Engineer: The target is bacterial cytidylate kinase: MDRQLIISVGREFGSGGHVIAEALAERFHLALYDSNLLEHIAQEKNIDHGELKKFDEKPKNKLLSRTVRGYSSSAQENLANMQFEYLRKKAADGESFVVVGRCAETKLKDFPGLISFFILGDREKKAERVMQVYGVSKEEAIHMMEREDWERKTYHNYYCKGKWGDSRNYDFSINSSRLGIEGTIDILEGYVKTLANVCIHAKIKEKV

The starting minibinder is: GVSEEDEEEYEKLRKKLNELFDEHDKAFDIFVEKTKNSSNPDDLKKFKKKLDELLDEMIKIFVEIQKLEEKFEDEDELES

Folding the sequences together gives this model.
Amino acid sequence: MDRQLIISVGREFGSGGHVIAEALAERFHLALYDSNLLEHIAQEKNIDHGELKKFDEKPKNKLLSRTVRGYSSSAQENLANMQFEYLRKKAADGESFVVVGRCAETKLKDFPGLISFFILGDREKKAERVMQVYGVSKEEAIHMMEREDWERKTYHNYYCKGKWGDSRNYDFSINSSRLGIEGTIDILEGYVKTLANVCIHAKIKEKV
Amino acid sequence: GVSEEDEEEYEKLRKKLNELFDEHDKAFDIFVEKTKNSSNPDDLKKFKKKLDELLDEMIKIFVEIQKLEEKFEDEDELES
Repeated sequence: MDRQLIISVGREFGSGGHVIAEALAERFHLALYDSNLLEHIAQEKNIDHGELKKFDEKPKNKLLSRTVRGYSSSAQENLANMQFEYLRKKAADGESFVVVGRCAETKLKDFPGLISFFILGDREKKAERVMQVYGVSKEEAIHMMEREDWERKTYHNYYCKGKWGDSRNYDFSINSSRLGIEGTIDILEGYVKTLANVCIHAKIKEKV
Repeated sequence: GVSEEDEEEYEKLRKKLNELFDEHDKAFDIFVEKTKNSSNPDDLKKFKKKLDELLDEMIKIFVEIQKLEEKFEDEDELES
């Protein structure tokens, strides 16, 4: 009630980070903002979702080619900035939620209720998961992993000073291949609960 | 078709949107500072309202920009 909880989940492609984020949202009864962030914006503002979809979280060489008369601006950059400010507004309103990517560990770093995670995995284990989930060959899976992680890194590092996946930028970085996805969820849930207990004790002391 | 007026409006809207992002970023920083200094609830409510108003305006401008970009893309497709 008085304790805002925001969980940000950065992740490597194939690590199970999105599944982990979904599970944390379910266990803590929180809204989940992921690829549906544009849908939330569109619904809240009565905008057709299709108008926003094409500019979602992708690196674009077009950002470099769309400098017009000294202004560094593009549709992709404008969309990213709007999403950052939407998340900041939700956080300022006191909302609790889980967010996947979107530089949230950086953009929301000033909120004491933020807990930031980064999910990585062993290359072979990620490839096996991608093969199963997408029904692709190992060669295709590795290509997808390299492309998707390149896109995530490029996006993040364009909008943030900290480097994507650098453990210094997150409260807790974990390799999901060691415990598996379920074991990772259990550990991260415990981490969140432990921090919540610390906040409860600190608030009691402040009242005294 | 795409006119010079459309291109001028596009530039104007982009400039305005960038100004709104800057304003929101500054208002957000002030809001964060106020929460750290235990400001009274009325001050915090005022800044939340300001953030809401800026966000709404940013979204309106963004939608107008998207309408113009869609118009530009349709013209390019017809020409190709």

Analyst: All structures and outcomes here are computed predictions, plausible but not confirmed by measurement.

Engineer: The first variant puts tryptophan in place of the binder's Glu7 and alanine in place of Asn18. Both sit in helix 1, without steady target contact. What happens?

Analyst: Predicted affinity is about the same, so the starting design remains the template for further changes. Trp7 rests against target Tyr71, to no evident benefit, and Ala18 makes no lasting contact.

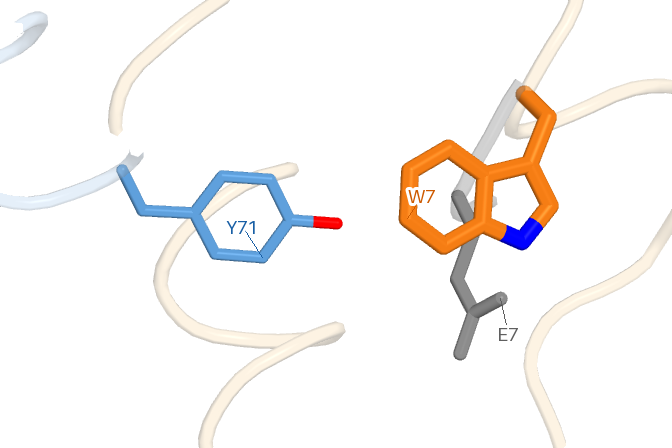
Tryptophan in place of Glu7 near target Tyr71, with the old side chain gray, the new one orange and the target's residues blue. In every panel, a dashed line is a polar contact in that particular model; the text follows the consensus of the predictions, so the two can differ.

Engineer: What about alanine in place of Asn18 alone?

Analyst: Again, predicted affinity hardly moves. Neither side chain steadily touches the target, which probably explains the tolerance. The template keeps Asn18.

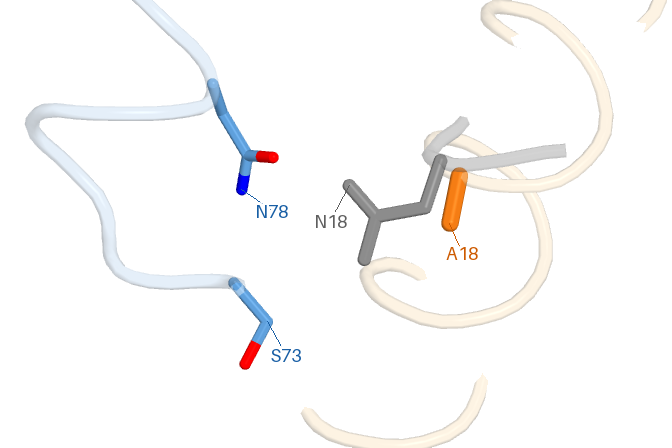
Alanine in place of Asn18, with target Ser73 and Asn78.

Engineer: In helix 1, Phe21 lies against target Asn81 and Met82, and Phe28 against target Arg88 and Phe111. How do methionine in place of Phe21 and leucine in place of Phe28 fare?

Analyst: Predicted affinity is lower, and the binder cannot be placed reliably, so both phenylalanines stay. The replacements are still hydrophobic, suggesting that ring shape or size matters at one or both positions.

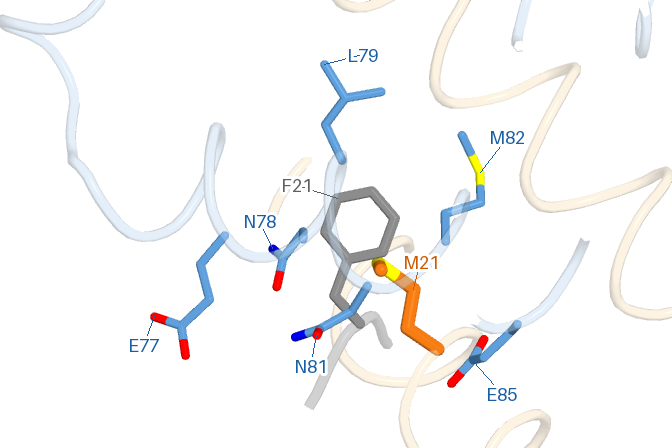
Methionine in place of Phe21, with target Asn78, Asn81, Met82 and Glu85.

Engineer: In helix 2, Gln66 leans on target Phe55. What does alanine in place of Gln66 do?

Analyst: It leaves predicted affinity essentially unchanged, and the template stands. Ala66 loses that contact, while binder Lys48 picks up target Asp93. Either the lost contact contributes little or the new one offsets it.

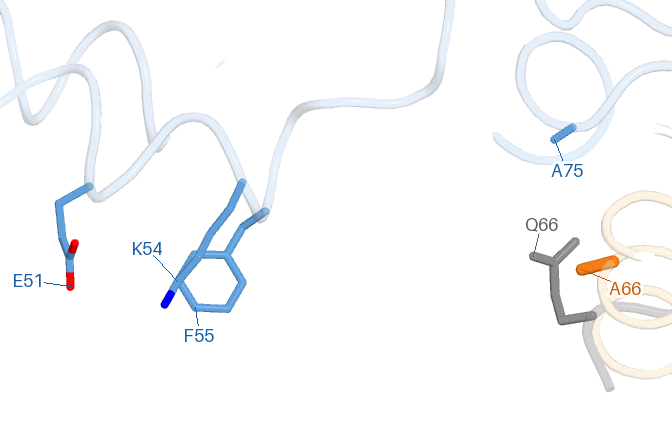
Alanine in place of Gln66, with target Glu51, Lys54, Phe55 and Ala75.

Engineer: Suppose tryptophan in place of Glu7 comes with phenylalanine in place of His24. Glu7 has no steady partner, while His24, also in helix 1, touches and hydrogen-bonds to target Glu85.

Analyst: Predicted affinity is much higher, and this becomes the template. Trp7 makes no stable contact, whereas Phe24 lies against target Glu85 and Lys89. Those charged residues have nonpolar stems, which may suit a hydrophobic ring. That points toward Phe24, though this pair of changes cannot settle the credit.

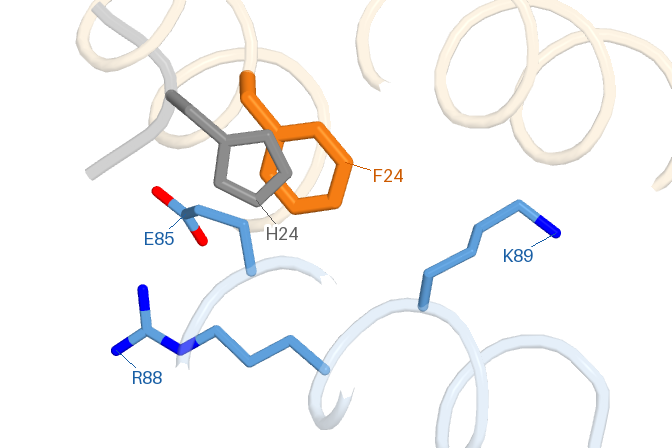
Phenylalanine in place of His24, with target Glu85, Arg88 and Lys89.

Engineer: Binder Phe21 now touches target Asn81, Met82 and Glu85, and Gln66 still meets target Phe55. What about leucine in place of Phe21 with histidine in place of Gln66?

Analyst: That variant has much lower predicted affinity and no dependable bound arrangement, so it is dropped. Both variants that remove Phe21 lose ground, hinting that its ring matters, but each carries a second change.

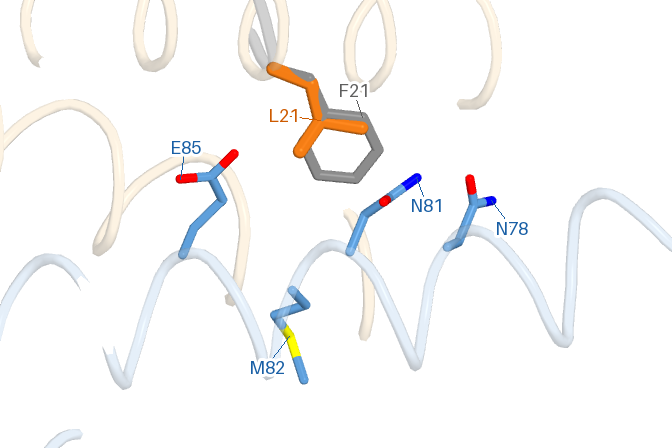
Leucine in place of Phe21, with target Asn78, Asn81, Met82 and Glu85.

Engineer: And alanine in place of Phe24, whose ring rests on target Glu85 and Lys89?

Analyst: Predicted affinity is lower, so Phe24 stays. Ala24 reaches only target Glu85. Elsewhere, binder Leu51 loses target Lys89 and binder Glu69 loses target Ala75, although binder Tyr10 gains target Val68. This single change supports a role for the ring, probably in filling space that a methyl group cannot.

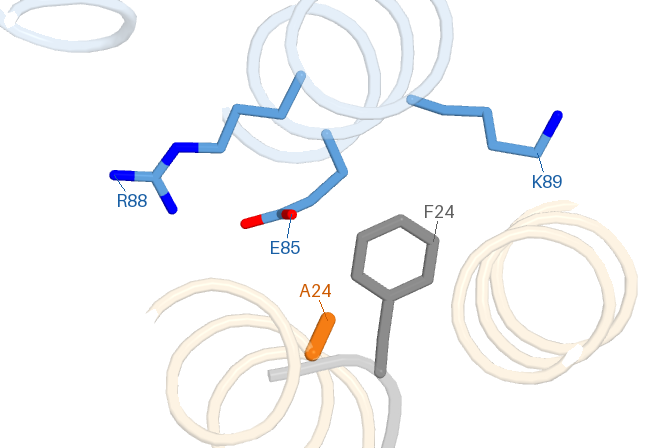
Alanine in place of Phe24, with target Glu85, Arg88 and Lys89.

Engineer: Phe28 sits against target Arg88 and Phe111. What follows from histidine in place of Phe28?

Analyst: Much lower predicted affinity, and the template keeps Phe28. The binder's placement is too uncertain to read contacts from. Histidine is aromatic but smaller and more polar, so this site seems to want a large nonpolar face.

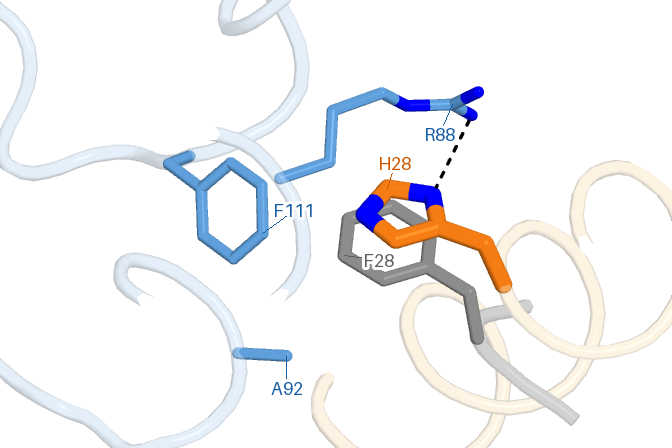
Histidine in place of Phe28, with target Arg88, Ala92 and Phe111.

Engineer: In helix 2, Asp52 forms salt bridges with target Lys45 and Lys89, but sits near the like charge of target Asp93. Binder Asp74 has no steady contact. How about phenylalanine in place of Asp52 and glutamate in place of Asp74?

Analyst: Predicted affinity comes out far lower, with no trustworthy model of the complex, and neither change is kept. Losing a carboxylate between two lysines is the likelier cause, though the changes are not separated.

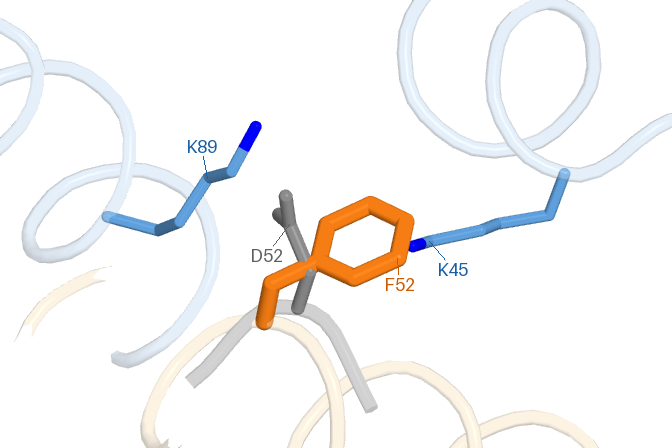
Phenylalanine in place of Asp52, with target Lys45 and Lys89.

Engineer: Also in helix 2, Val63 only grazes target Phe55, and Glu77 has no regular partner. What do leucine in place of Val63 and alanine in place of Glu77 give?

Analyst: Similar predicted affinity, so the template holds. Leu63 reaches target Ile47 and Leu52, Ala77 stays unengaged, and binder Glu69 loses target Ala75. Extra hydrophobic contact brings no clear net gain here.

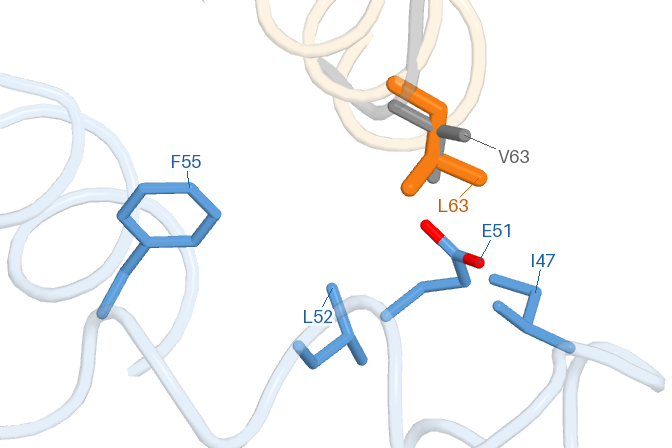
Leucine in place of Val63, with target Ile47, Glu51, Leu52 and Phe55.

Engineer: Lys48, in helix 2, just brushes target Lys89, Ala92 and Asp93. What happens with arginine in place of Lys48?

Analyst: Predicted affinity is higher, and Arg48 joins the template. It hydrogen-bonds to the backbone of target Ala92. Since the charge is unchanged, the benefit plausibly comes from arginine's longer reach and additional hydrogen-bond donors.

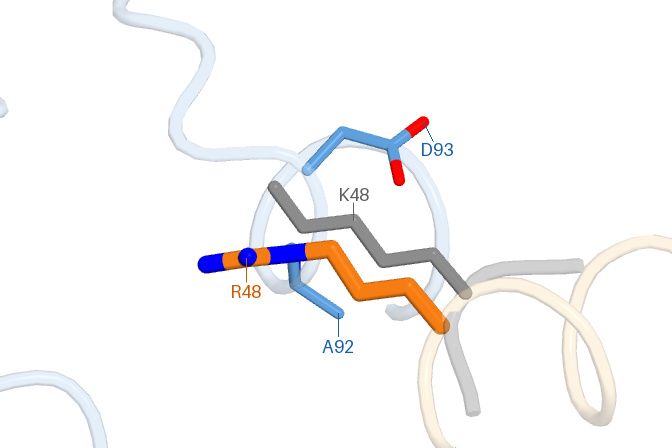
Arginine in place of Lys48, with target Ala92 and Asp93.

Engineer: Phe31, in helix 1, also touches target Ala92. What about isoleucine in place of Phe31 together with glutamine in place of Arg48?

Analyst: The pair gives lower predicted affinity and is set aside. Ile31 still touches target Ala92, and Gln48 keeps the backbone bond while meeting target Asp93. Binder Glu11 and Phe28 gain target Tyr71 and Ala92, respectively. However, binder Phe21 and Met58 both lose target Met82, and binder Ile59 loses target Ile41. Looser hydrophobic packing may outweigh the gains, and either change could be responsible.

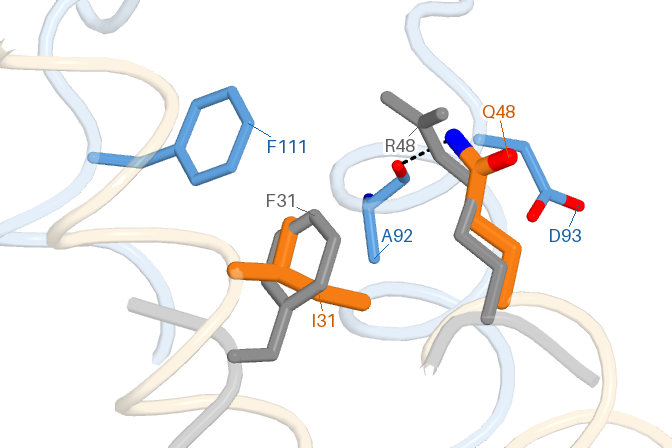
Glutamine in place of Arg48 and isoleucine in place of Phe31, with target Ala92, Asp93 and Phe111.

Engineer: Arg14, in helix 1, scarcely reaches target Asn78, while Met58, in helix 2, lies against target Met82 and Glu85. How do glutamine in place of Arg14 and valine in place of Met58 do?

Analyst: Together they yield higher predicted affinity, and both enter the template. Gln14 hydrogen-bonds to target Asn78, and Val58 retains target Met82. Binder Phe24 shifts from target Lys89 to Arg88, binder Leu55 gains target Glu85, and binder Phe21 loses target Met82. The pairing of two amides may help, as may repacking around the compact valine, but their shares are unknown.

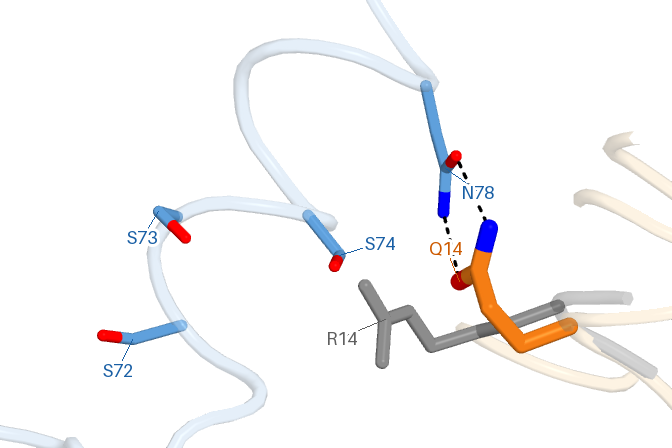
Glutamine in place of Arg14, with target Ser72, Ser73, Ser74 and Asn78.

Engineer: Consider lysine in place of Arg48, which bonds to target Ala92, plus arginine in place of Gln66, which touches target Phe55.

Analyst: Predicted affinity is roughly level, leaving the template as it is. Lys48 makes only glancing contacts, while Arg66 rests on target Phe55 and hydrogen-bonds to the backbone of target Phe55 and Glu57. Binder Lys36 also gains a salt bridge to target Asp110. These additions may compensate for the lost Arg48 bond.

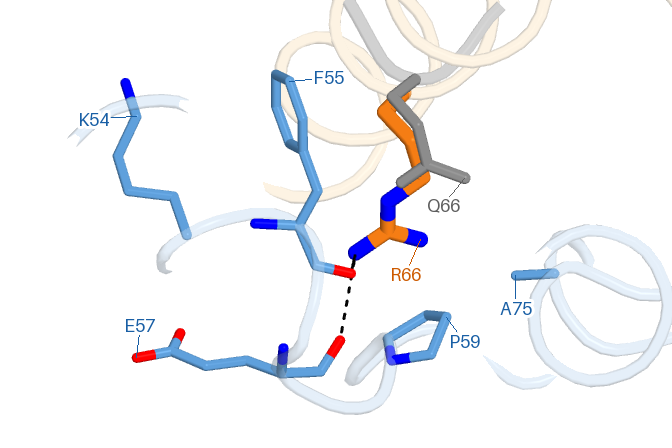
Arginine in place of Gln66, with target Lys54, Phe55 and Glu57.

Engineer: Glu4, early in helix 1, forms a salt bridge with target Arg69. What does tyrosine in place of Glu4 do?

Analyst: There is no appreciable shift in predicted affinity, and Glu4 stays. Tyr4 finds no steady partner, so the bridge probably adds little, as is common for ion pairs at an interface's edge.

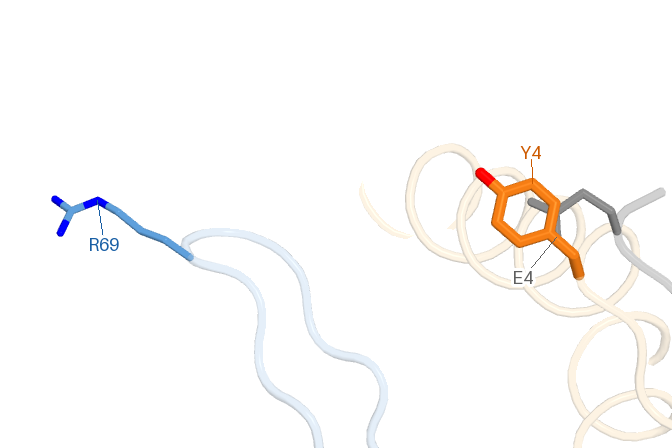
Tyrosine in place of Glu4, with target Arg69.

Engineer: And leucine in place of Gln14, the hydrogen-bond partner of target Asn78?

Analyst: Predicted affinity is far lower, so the template retains Gln14. Leu14 touches target Tyr71 instead. Leucine is similar in size but its side chain cannot hydrogen-bond, which suggests that the polar link is what matters here.

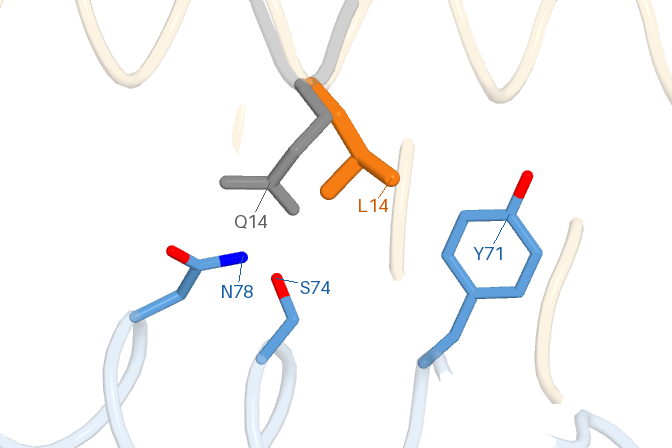
Leucine in place of Gln14, with target Tyr71, Ser74 and Asn78.

Engineer: In this template, Asn18 lightly brushes target Asn78. How does alanine in place of Asn18 fare now?

Analyst: Predicted affinity is once more about the same, and the change is not adopted. Ala18 has no persistent contact, so that light touch appears dispensable.

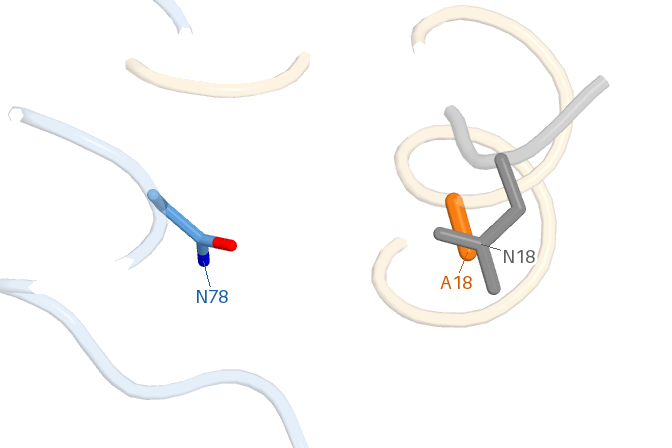
Alanine in place of Asn18, with target Asn78.

Engineer: Val32, in helix 1, rests on target Asp110. What about isoleucine in place of Val32?

Analyst: The variant is comparable in predicted affinity, and Val32 remains. Ile32 touches both target Asp110 and Phe111, but one extra carbon apparently adds too little to matter.

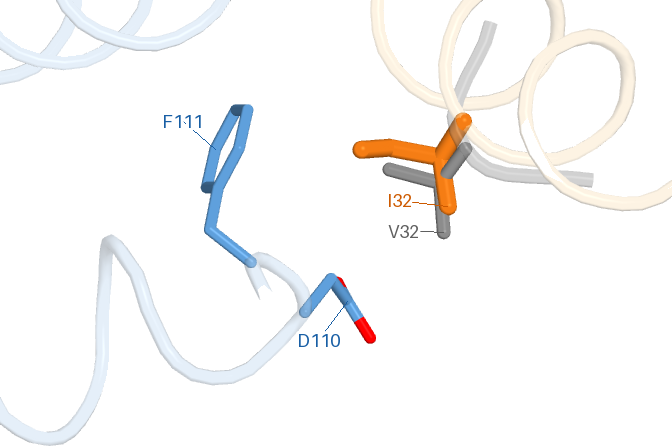
Isoleucine in place of Val32, with target Asp110 and Phe111.

Engineer: Which design is best overall?

Analyst: The template carrying Trp7, Gln14, Phe24, Arg48 and Val58, whose predicted affinity is much higher than the starting design's and whose interface is modelled with confidence. Its sequence is: GVSEEDWEEYEKLQKKLNELFDEFDKAFDIFVEKTKNSSNPDDLKKFRKKLDELLDEVIKIFVEIQKLEEKFEDEDELES

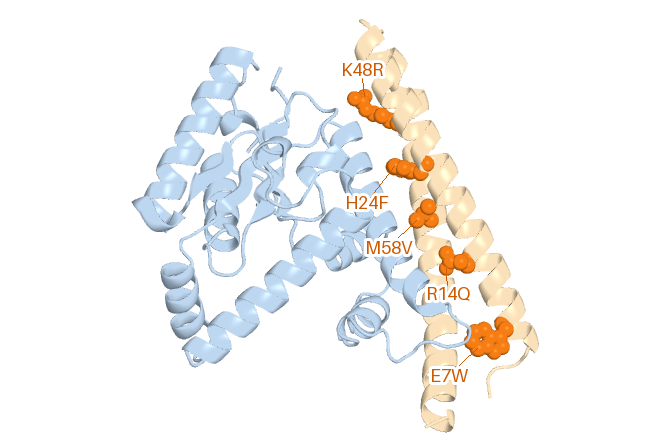
The whole final complex, with the target pale blue, the binder pale orange and side chains that differ from the start as orange spheres.

Engineer: What does this target want from a binder?

Analyst: The predictions favor large nonpolar rings along binder helix 1: Phe24 against target Glu85 and Arg88, and Phe28 against target Arg88 and Phe111. Binder Phe21 probably belongs with them, though it is never changed alone. They also favor hydrogen bonds on either side of these rings, from Gln14 to target Asn78 and from Arg48 to the backbone of target Ala92.

On helix 2, Asp52 pairs with target Lys45 and Lys89 and is probably best left acidic. Binder Leu55, Val58, Ile59 and Phe62 cover a largely hydrophobic patch around target Met82, although their individual contributions are untested.

The predictions argue against shrinking the helix 1 rings, making positions 24 or 28 polar, or putting a hydrophobic side chain at 14. Binder positions 4, 18, 32, 63 and 66 tolerate the changes tried, and added contacts there do not necessarily mean higher predicted affinity.